Designing a minibinder against a Mytilus CARD domain-containing protein

The target is a CARD domain-containing protein from the mussel Mytilus.

Target sequence: MAETNKRIEKCLSFIKDNLTHVDSVVDKLIESDVIPMTERDSIVSKPLEREQIQSLLDVVTRKQKGDVFLAALVETKNEHVAVQIKSVKLSGEMETLGRSPTYSLTDRNVSIFITSH

The site is largely helical, with Asn18, Thr20 and Glu49 on one side and Lys77, Glu79, His80 and Val83 on the other. The binder has 65 residues and approaches it with two helices.

Starting binder: STPRERLRNTLISNFQVAAKNHADLLGDYQAERGQMSAGKREKRQKVLSNILKMMKDLQIQIAAV

Folding the sequences together gives this model.
């Protein structure tokens, strides 16, 4: 939901370096009406895969469709990226255990977040 | 369940997911590497290495719980 979109925005470099099967991810996002067909060519025509990924992430975050993106990751053998996104710590998630985790978010984004009830 | 137990179970689940993902992508790579460009092979190798690093980091976190 809103938290997922914030997590995506905090690990853009990881996503761009580790996303595989980019064409399949784009297809899933088209099928889910996140990427309109009119924008497909703009994304897939980018010469670098990193640029294609950046372009699709711009659409996902602009439309606040982070949860749909997570589902697409699972369906395209990108579960490692989904795990990383879910592990990003947001400032409010650590309040039940102590002070804000803002300084810990600079710790390479490999942390596993604690899910609240 | 306690917060510590929930954290441990989440870390174990994430490890299992990463391990299956690694096995799947390794199998795909071994089947497809002959048809891949050098750049595509290099990225796949880096992705596989990063998943292994994620798994090692998760093992450390599990042991610390």
């Amino acid at each position: 939901m809103a938290e997922t979109n914030k997590r995506i925005e905090k690990c853009l470099s990881f996503i761009k370096d580790n996303l595989t099967h980019v064409d399949s991810v784009v297809d899933k996002l088209i099928e889910s009406d996140v990427i309109p067909m009119t924008e497909r060519d703009s994304i897939v025509s980018k010469p670098l895969e990193r640029e294609q990924i950046q372009s699709l992430l711009d659409v996902v975050t602009r439309k606040q469709k982070g949860d749909v993106f997570l589902a697409a990751l699972v369906e395209t053998k990108n579960e490692h990226v989904a795990v990383q996104i879910k592990s990003v710590k947001l400032s409010g998630e650590m309040e039940t255990l102590g002070r804000s985790p803002t300084y810990s978010l600079t710790d390479r984004n490999v942390s596993i977040f604690i899910t609240s009830h | 369940s306690t917060p510590r137990e929930r954290l441990r179970n989440t870390l174990i689940s994430n490890f299992q997911v990463a391990a299956k993902n690694h096995a799947d992508l390794l199998g795909d790579y071994q089947a497809e590497r002959g048809q891949m460009s050098a750049g595509k092979r290099e990225k796949r190798q880096k992705v596989l290495s990063n998943i292994l690093k994620m798994m090692k980091d998760l093992q450390i976190q599990i042991a610390a719980v």

All structures and outcomes here are computed predictions, and none was measured in an assay. Each mutant is built on the best design so far, the incumbent, and compared with it. Mutations always refer to the binder.

1. Arg6His/Asn21Tyr/Val47His makes predicted affinity far lower, and the complex cannot be modelled reliably. In the starting binder, Asn21 hydrogen-bonds to target Lys77, Glu79 and His80, while Val47 rests against target Asn18, Thr20 and His80. Rings may be too bulky for these spots.

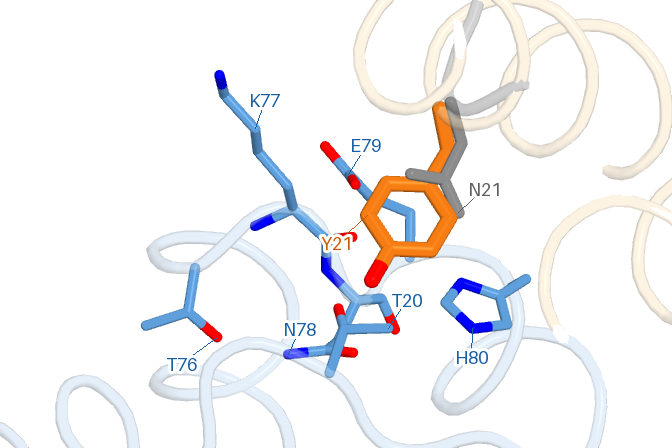
Asn21Tyr on the earlier pose near target Lys77, Glu79 and His80, with the old side chain gray, the new one orange and target residues blue. These views use one predicted model apiece and draw its polar contacts as dashes; the text follows the consensus of the predictions, so the two can differ.

2. With Ala18Leu/Asp24Ser/Arg33Glu, predicted affinity is higher. Alanine made no steady contact, but leucine reaches target His80 and Val83, plausibly burying nonpolar surface. Ser24 hydrogen-bonds to target Lys77, which aspartate only grazed, and helix 1 position 33 stays clear of the target. The pose shifts, and all three mutations enter the new incumbent.

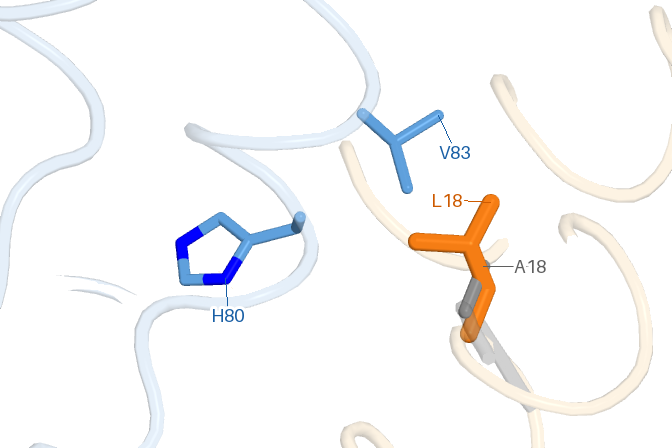
Ala18Leu beside target His80 and Val83.

3. Pro3Gln/Leu18Asn/Met54Tyr is expected to hurt badly. The binder's polar Asn18 keeps target His80 but loses Val83. In helix 2, Tyr54 abandons target Phe14 and His80 for Gln84 and Tyr103. Gln3 finds target Leu97, but this apparently cannot repay the disruption around the histidine.

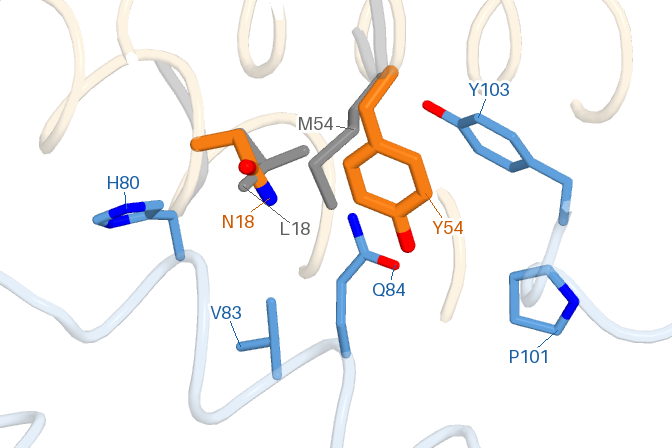
Met54Tyr and Leu18Asn with target His80, Val83, Gln84 and Tyr103, the old binder overlaid on the new pose.

4. Arg6Met/Lys43Pro/Val47Ile leaves predicted affinity about the same, so the incumbent stays. Proline gives up the lysine's salt bridge to target Glu49 and its hydrogen bond to the target Leu19 backbone. Ile47 retains target Asn18 and His80, and position 6 remains uninvolved. The lysine's bonds therefore look dispensable, unless another mutation compensates.

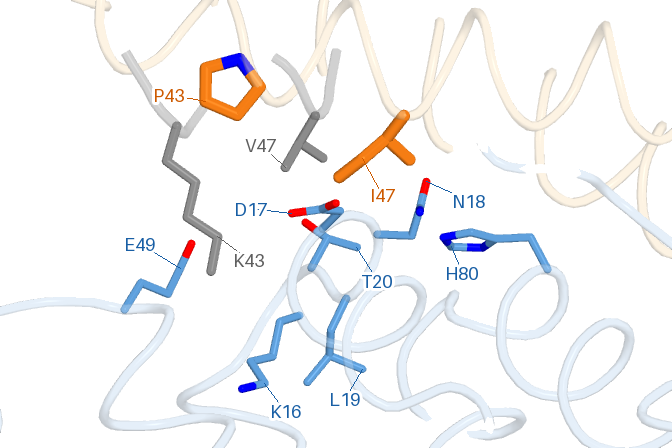
Val47Ile and Lys43Pro with target Asn18, Leu19, Thr20, Glu49 and His80.

5. Predicted affinity falls steeply for Arg6Asn/Leu18Ile/Met54Tyr. Ile18 preserves the contacts with target His80 and Val83, and Asn6 makes none. Tyr54 again leaves target Phe14 and His80, this time for Ile112. That makes the tyrosine the main suspect, though a β-branched isoleucine could also suit the helix less well.

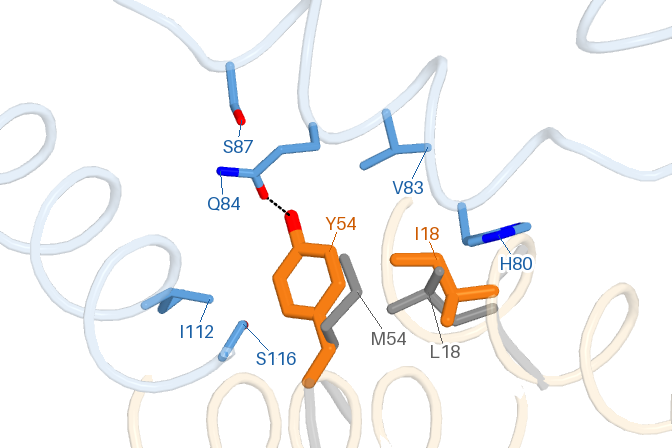
Met54Tyr and Leu18Ile with target His80, Val83 and Ile112, the old binder overlaid on the new pose.

6. Val17Tyr/Leu18Met/Asp28Gln gives much lower predicted affinity. Tyr17 loses the valine's contact with target Glu79, and Met18 holds target His80 without Val83. Neutral Gln28 trades a salt bridge to target Lys77 for a hydrogen bond to target His21. Helix 1 seems to loosen along its length.

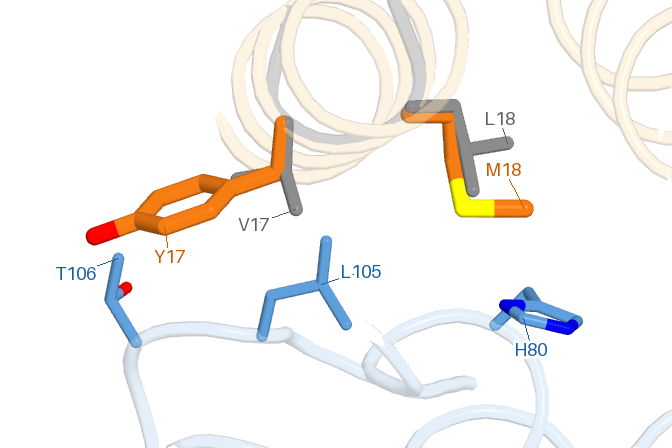
Leu18Met and Val17Tyr with target His80, Leu105 and Thr106, the old binder overlaid on the new pose.

7. Asn21Tyr/Asp28Tyr/Ile51His is expected to hurt severely, and no dependable binding mode emerges. The original side chains all engaged target Lys77 or His80, and each is now a ring. Tyr21 is shared with mutant 1, which suggests crowding there without proving it.

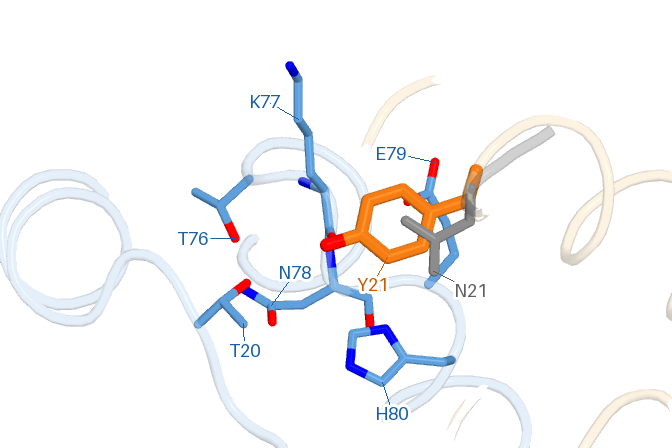
Asn21Tyr on the earlier pose near target Thr20, Lys77, Glu79 and His80.

8. For Asn14Ser/Leu18Phe/Ser24Glu, predicted affinity is far lower. The shorter Ser14 no longer reaches target Val83, and Glu24 touches target Lys77 without the serine's hydrogen bond. Phe18 still meets target His80 and Val83, but its bulk may displace the helix, since binder Asn21 loses target Glu79 and the His80 backbone.

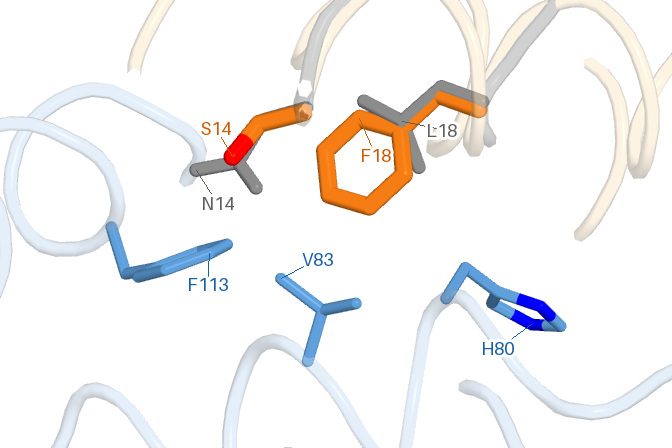
Leu18Phe and Asn14Ser with target His80 and Val83, the old binder overlaid on the new pose.

9. Leu18Trp/Leu25Met/Lys43His also lowers predicted affinity sharply. Trp18 swaps target Val83 for Phe14, Met25 moves from target Lys77 to Thr20 and His80, and His43 loses the salt bridge to target Glu49. As mutant 4 tolerates losing that bridge, the likelier cause is rearrangement around target His80, where binder Asn21 loses a backbone bond and Val47 loses contact.

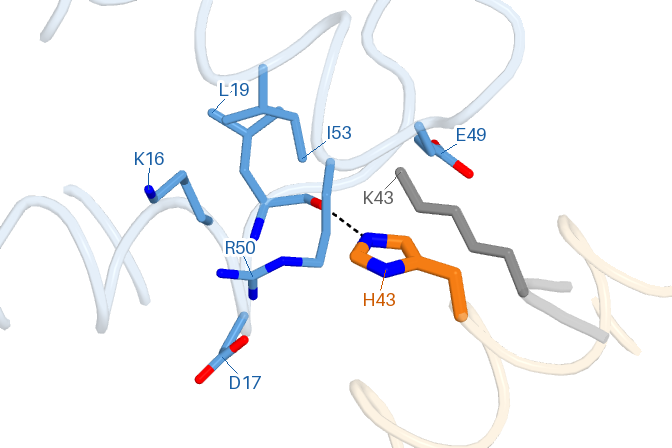
Lys43His with target Lys16, Asp17, Leu19 and Glu49.

10. Asn50Leu/Ile51Gln/Met54Trp is expected to hurt greatly, leaving the binder's placement uncertain. Leucine cannot make Asn50's hydrogen bond to target Asn18, glutamine puts a polar group where Ile51 met target His80, and tryptophan is much bulkier than methionine. Any of these could unseat helix 2.

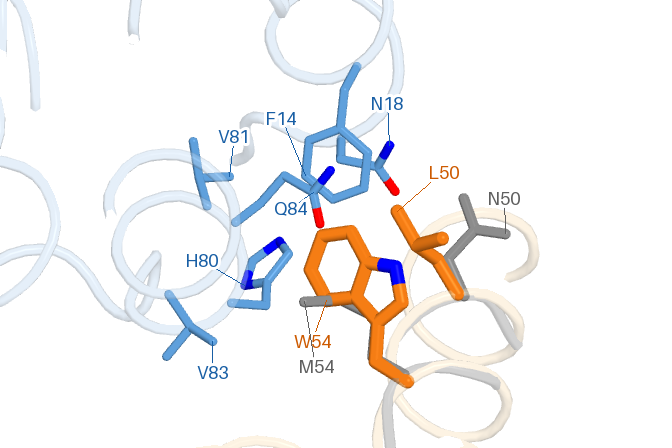
Met54Trp and Asn50Leu on the earlier pose near target Phe14, Asn18, His80 and Val83.

11. Asn14Arg/Leu25Lys/Met54Gly has lower predicted affinity. Arg14 keeps target Val83 and adds Ser87, while Lys25 hydrogen-bonds to target Thr20 and the Lys77 backbone. Glycine, however, has no side chain to cover target Phe14 and His80 and favors helices poorly, which may outweigh those gains.

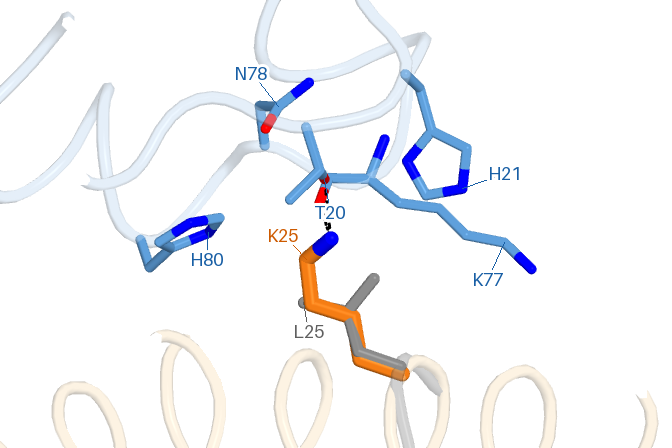
Leu25Lys with target Thr20, Lys77 and His80, the old binder overlaid on the new pose.

12. Asn21Leu/Lys46Arg/Ile62Arg is expected to help. Leu21 replaces the asparagine's hydrogen bonds with close packing against target Lys77, Glu79 and His80, although binder Leu18 slips off target Val83. Neither arginine contacts the target steadily, so the leucine is the likeliest contributor. It is near asparagine in size and may be cheaper to bury. This mutant becomes the incumbent, with all three mutations.

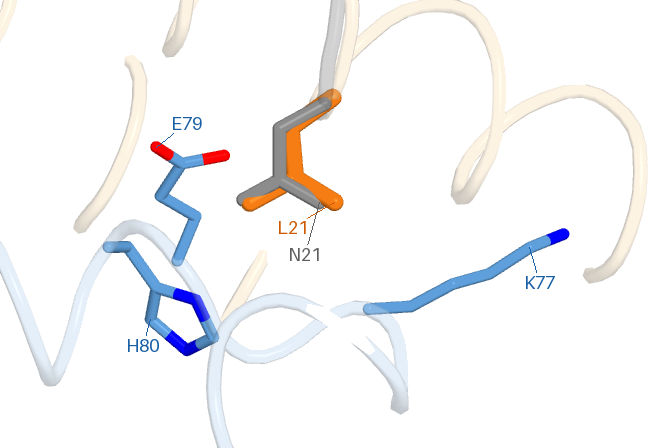
Asn21Leu with target Lys77, Glu79 and His80, the old binder overlaid on the new pose.

13. Val17Asn/Asp28Tyr/Arg44Asn brings a large drop in predicted affinity. Binder Asn17 gains a hydrogen bond to target Glu79, but Tyr28 gives up the salt bridge to target Lys77 and lies against target His21. Asn44 loses only glancing contacts, and binder Met54 leaves target Phe14. As in mutants 6 and 7, removing the acid at 28 may be costly.

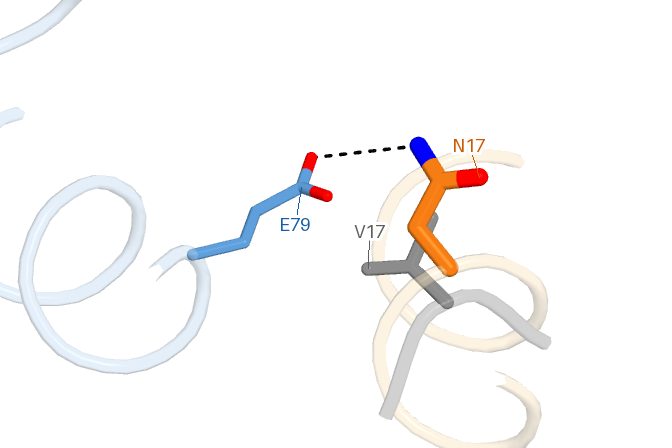
Val17Asn beside target Glu79.

14. Predicted affinity is lower with Leu7Arg/Gln61Asn/Ala64Glu. Leu7 lay against target Ile114, whereas arginine merely brushes target Glu95. Near the end of helix 2, position 61 stays marginal and 64 stays out of contact. Losing the outlying hydrophobic contact is the simplest explanation.

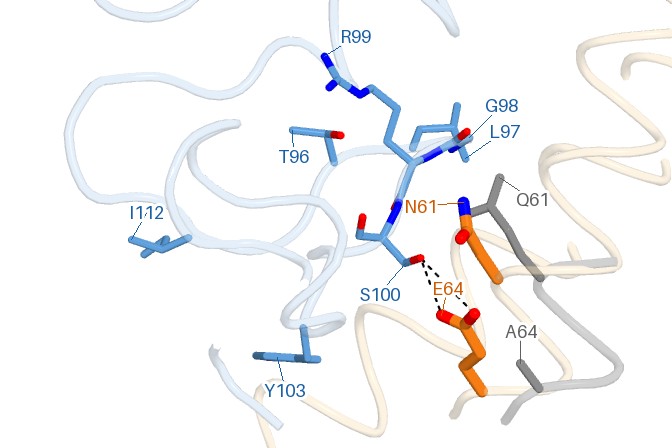
Gln61Asn and Ala64Glu with target Leu97, Arg99, Tyr103 and Ile112.

15. Asn14Asp/Arg46Lys/Asp57Ser makes no real difference to predicted affinity and is not kept. Asp14 retains target Val83 and adds a salt bridge to target Arg99, Ser57 hydrogen-bonds to the target Thr102 backbone, and position 46 remains free. The contacts do not explain the lack of gain.

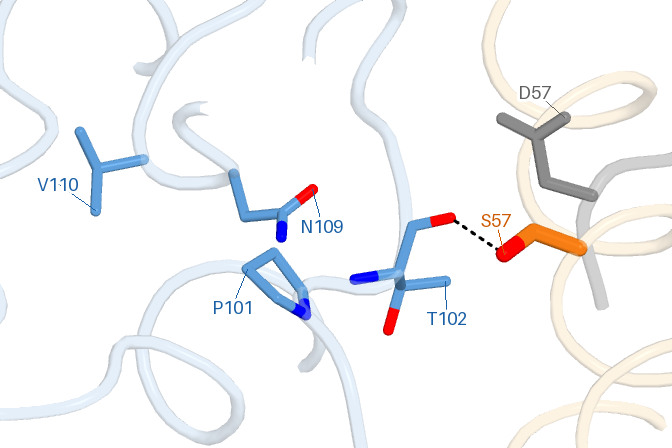
Asp57Ser with target Pro101 and Thr102.

16. Arg4Asp/Leu18Gln/Ala64Asn is expected to hurt a great deal. Asp4 turns a like-charge approach to target Arg99 into a salt bridge, and Asn64 touches nothing. Gln18 stays on target His80, but the pose shifts, and binder Asn14, Leu21 and Met54 lose target Val83, Glu79 and Phe14, respectively. A polar group at 18 probably costs more than the bridge returns.

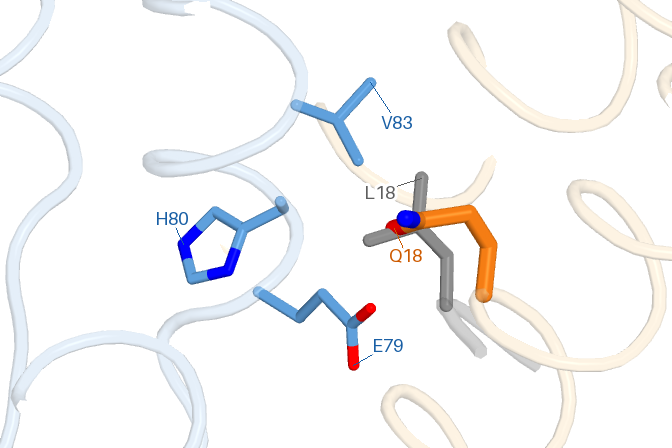
Leu18Gln with target Glu79, His80 and Val83.

The best design is mutant 12, which carries Ala18Leu/Asn21Leu/Asp24Ser/Arg33Glu/Lys46Arg/Ile62Arg. Its predicted affinity is far higher than the starting binder's, and its interface is modelled with confidence.

Final binder: STPRERLRNTLISNFQVLAKLHASLLGDYQAEEGQMSAGKREKRQRVLSNILKMMKDLQIQRAAV

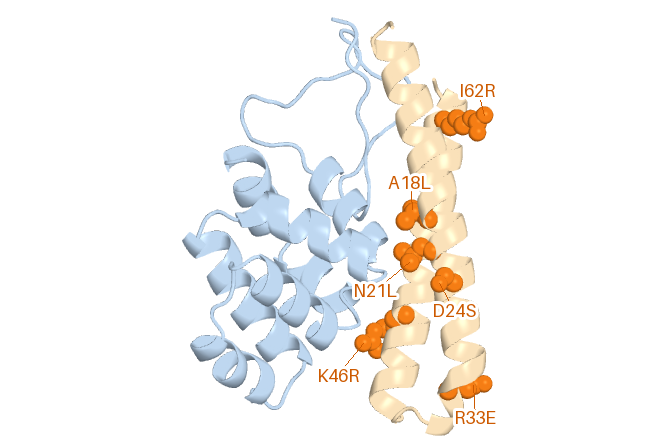
The final complex, with the target pale blue, the binder pale orange and side chains that differ from the start as orange spheres.

The predictions favor a binder that surrounds target His80 with medium-sized nonpolar side chains: leucine at 18 and 21, valine or isoleucine at 47, isoleucine at 51, and methionine at 54, which also covers target Phe14 and Val83. Target Lys77 is best met by binder Ser24, Leu25 and an acid at 28. Binder Asn50 supplies a hydrogen bond to target Asn18, Val17 rests on target Glu79, and Leu7 adds a hydrophobic contact with target Ile114.

The predictions disfavor aromatic rings at binder positions 18, 21 and 54, polar residues at 18, glycine at 54 and loss of the charge at 28. Even isoleucine and methionine at 18 appear only in much weaker predicted binders. Salt bridges to target Glu49 and Arg99 seem to count for little beside the fit around His80. Because every mutant combines several mutations, each of these preferences remains an inference.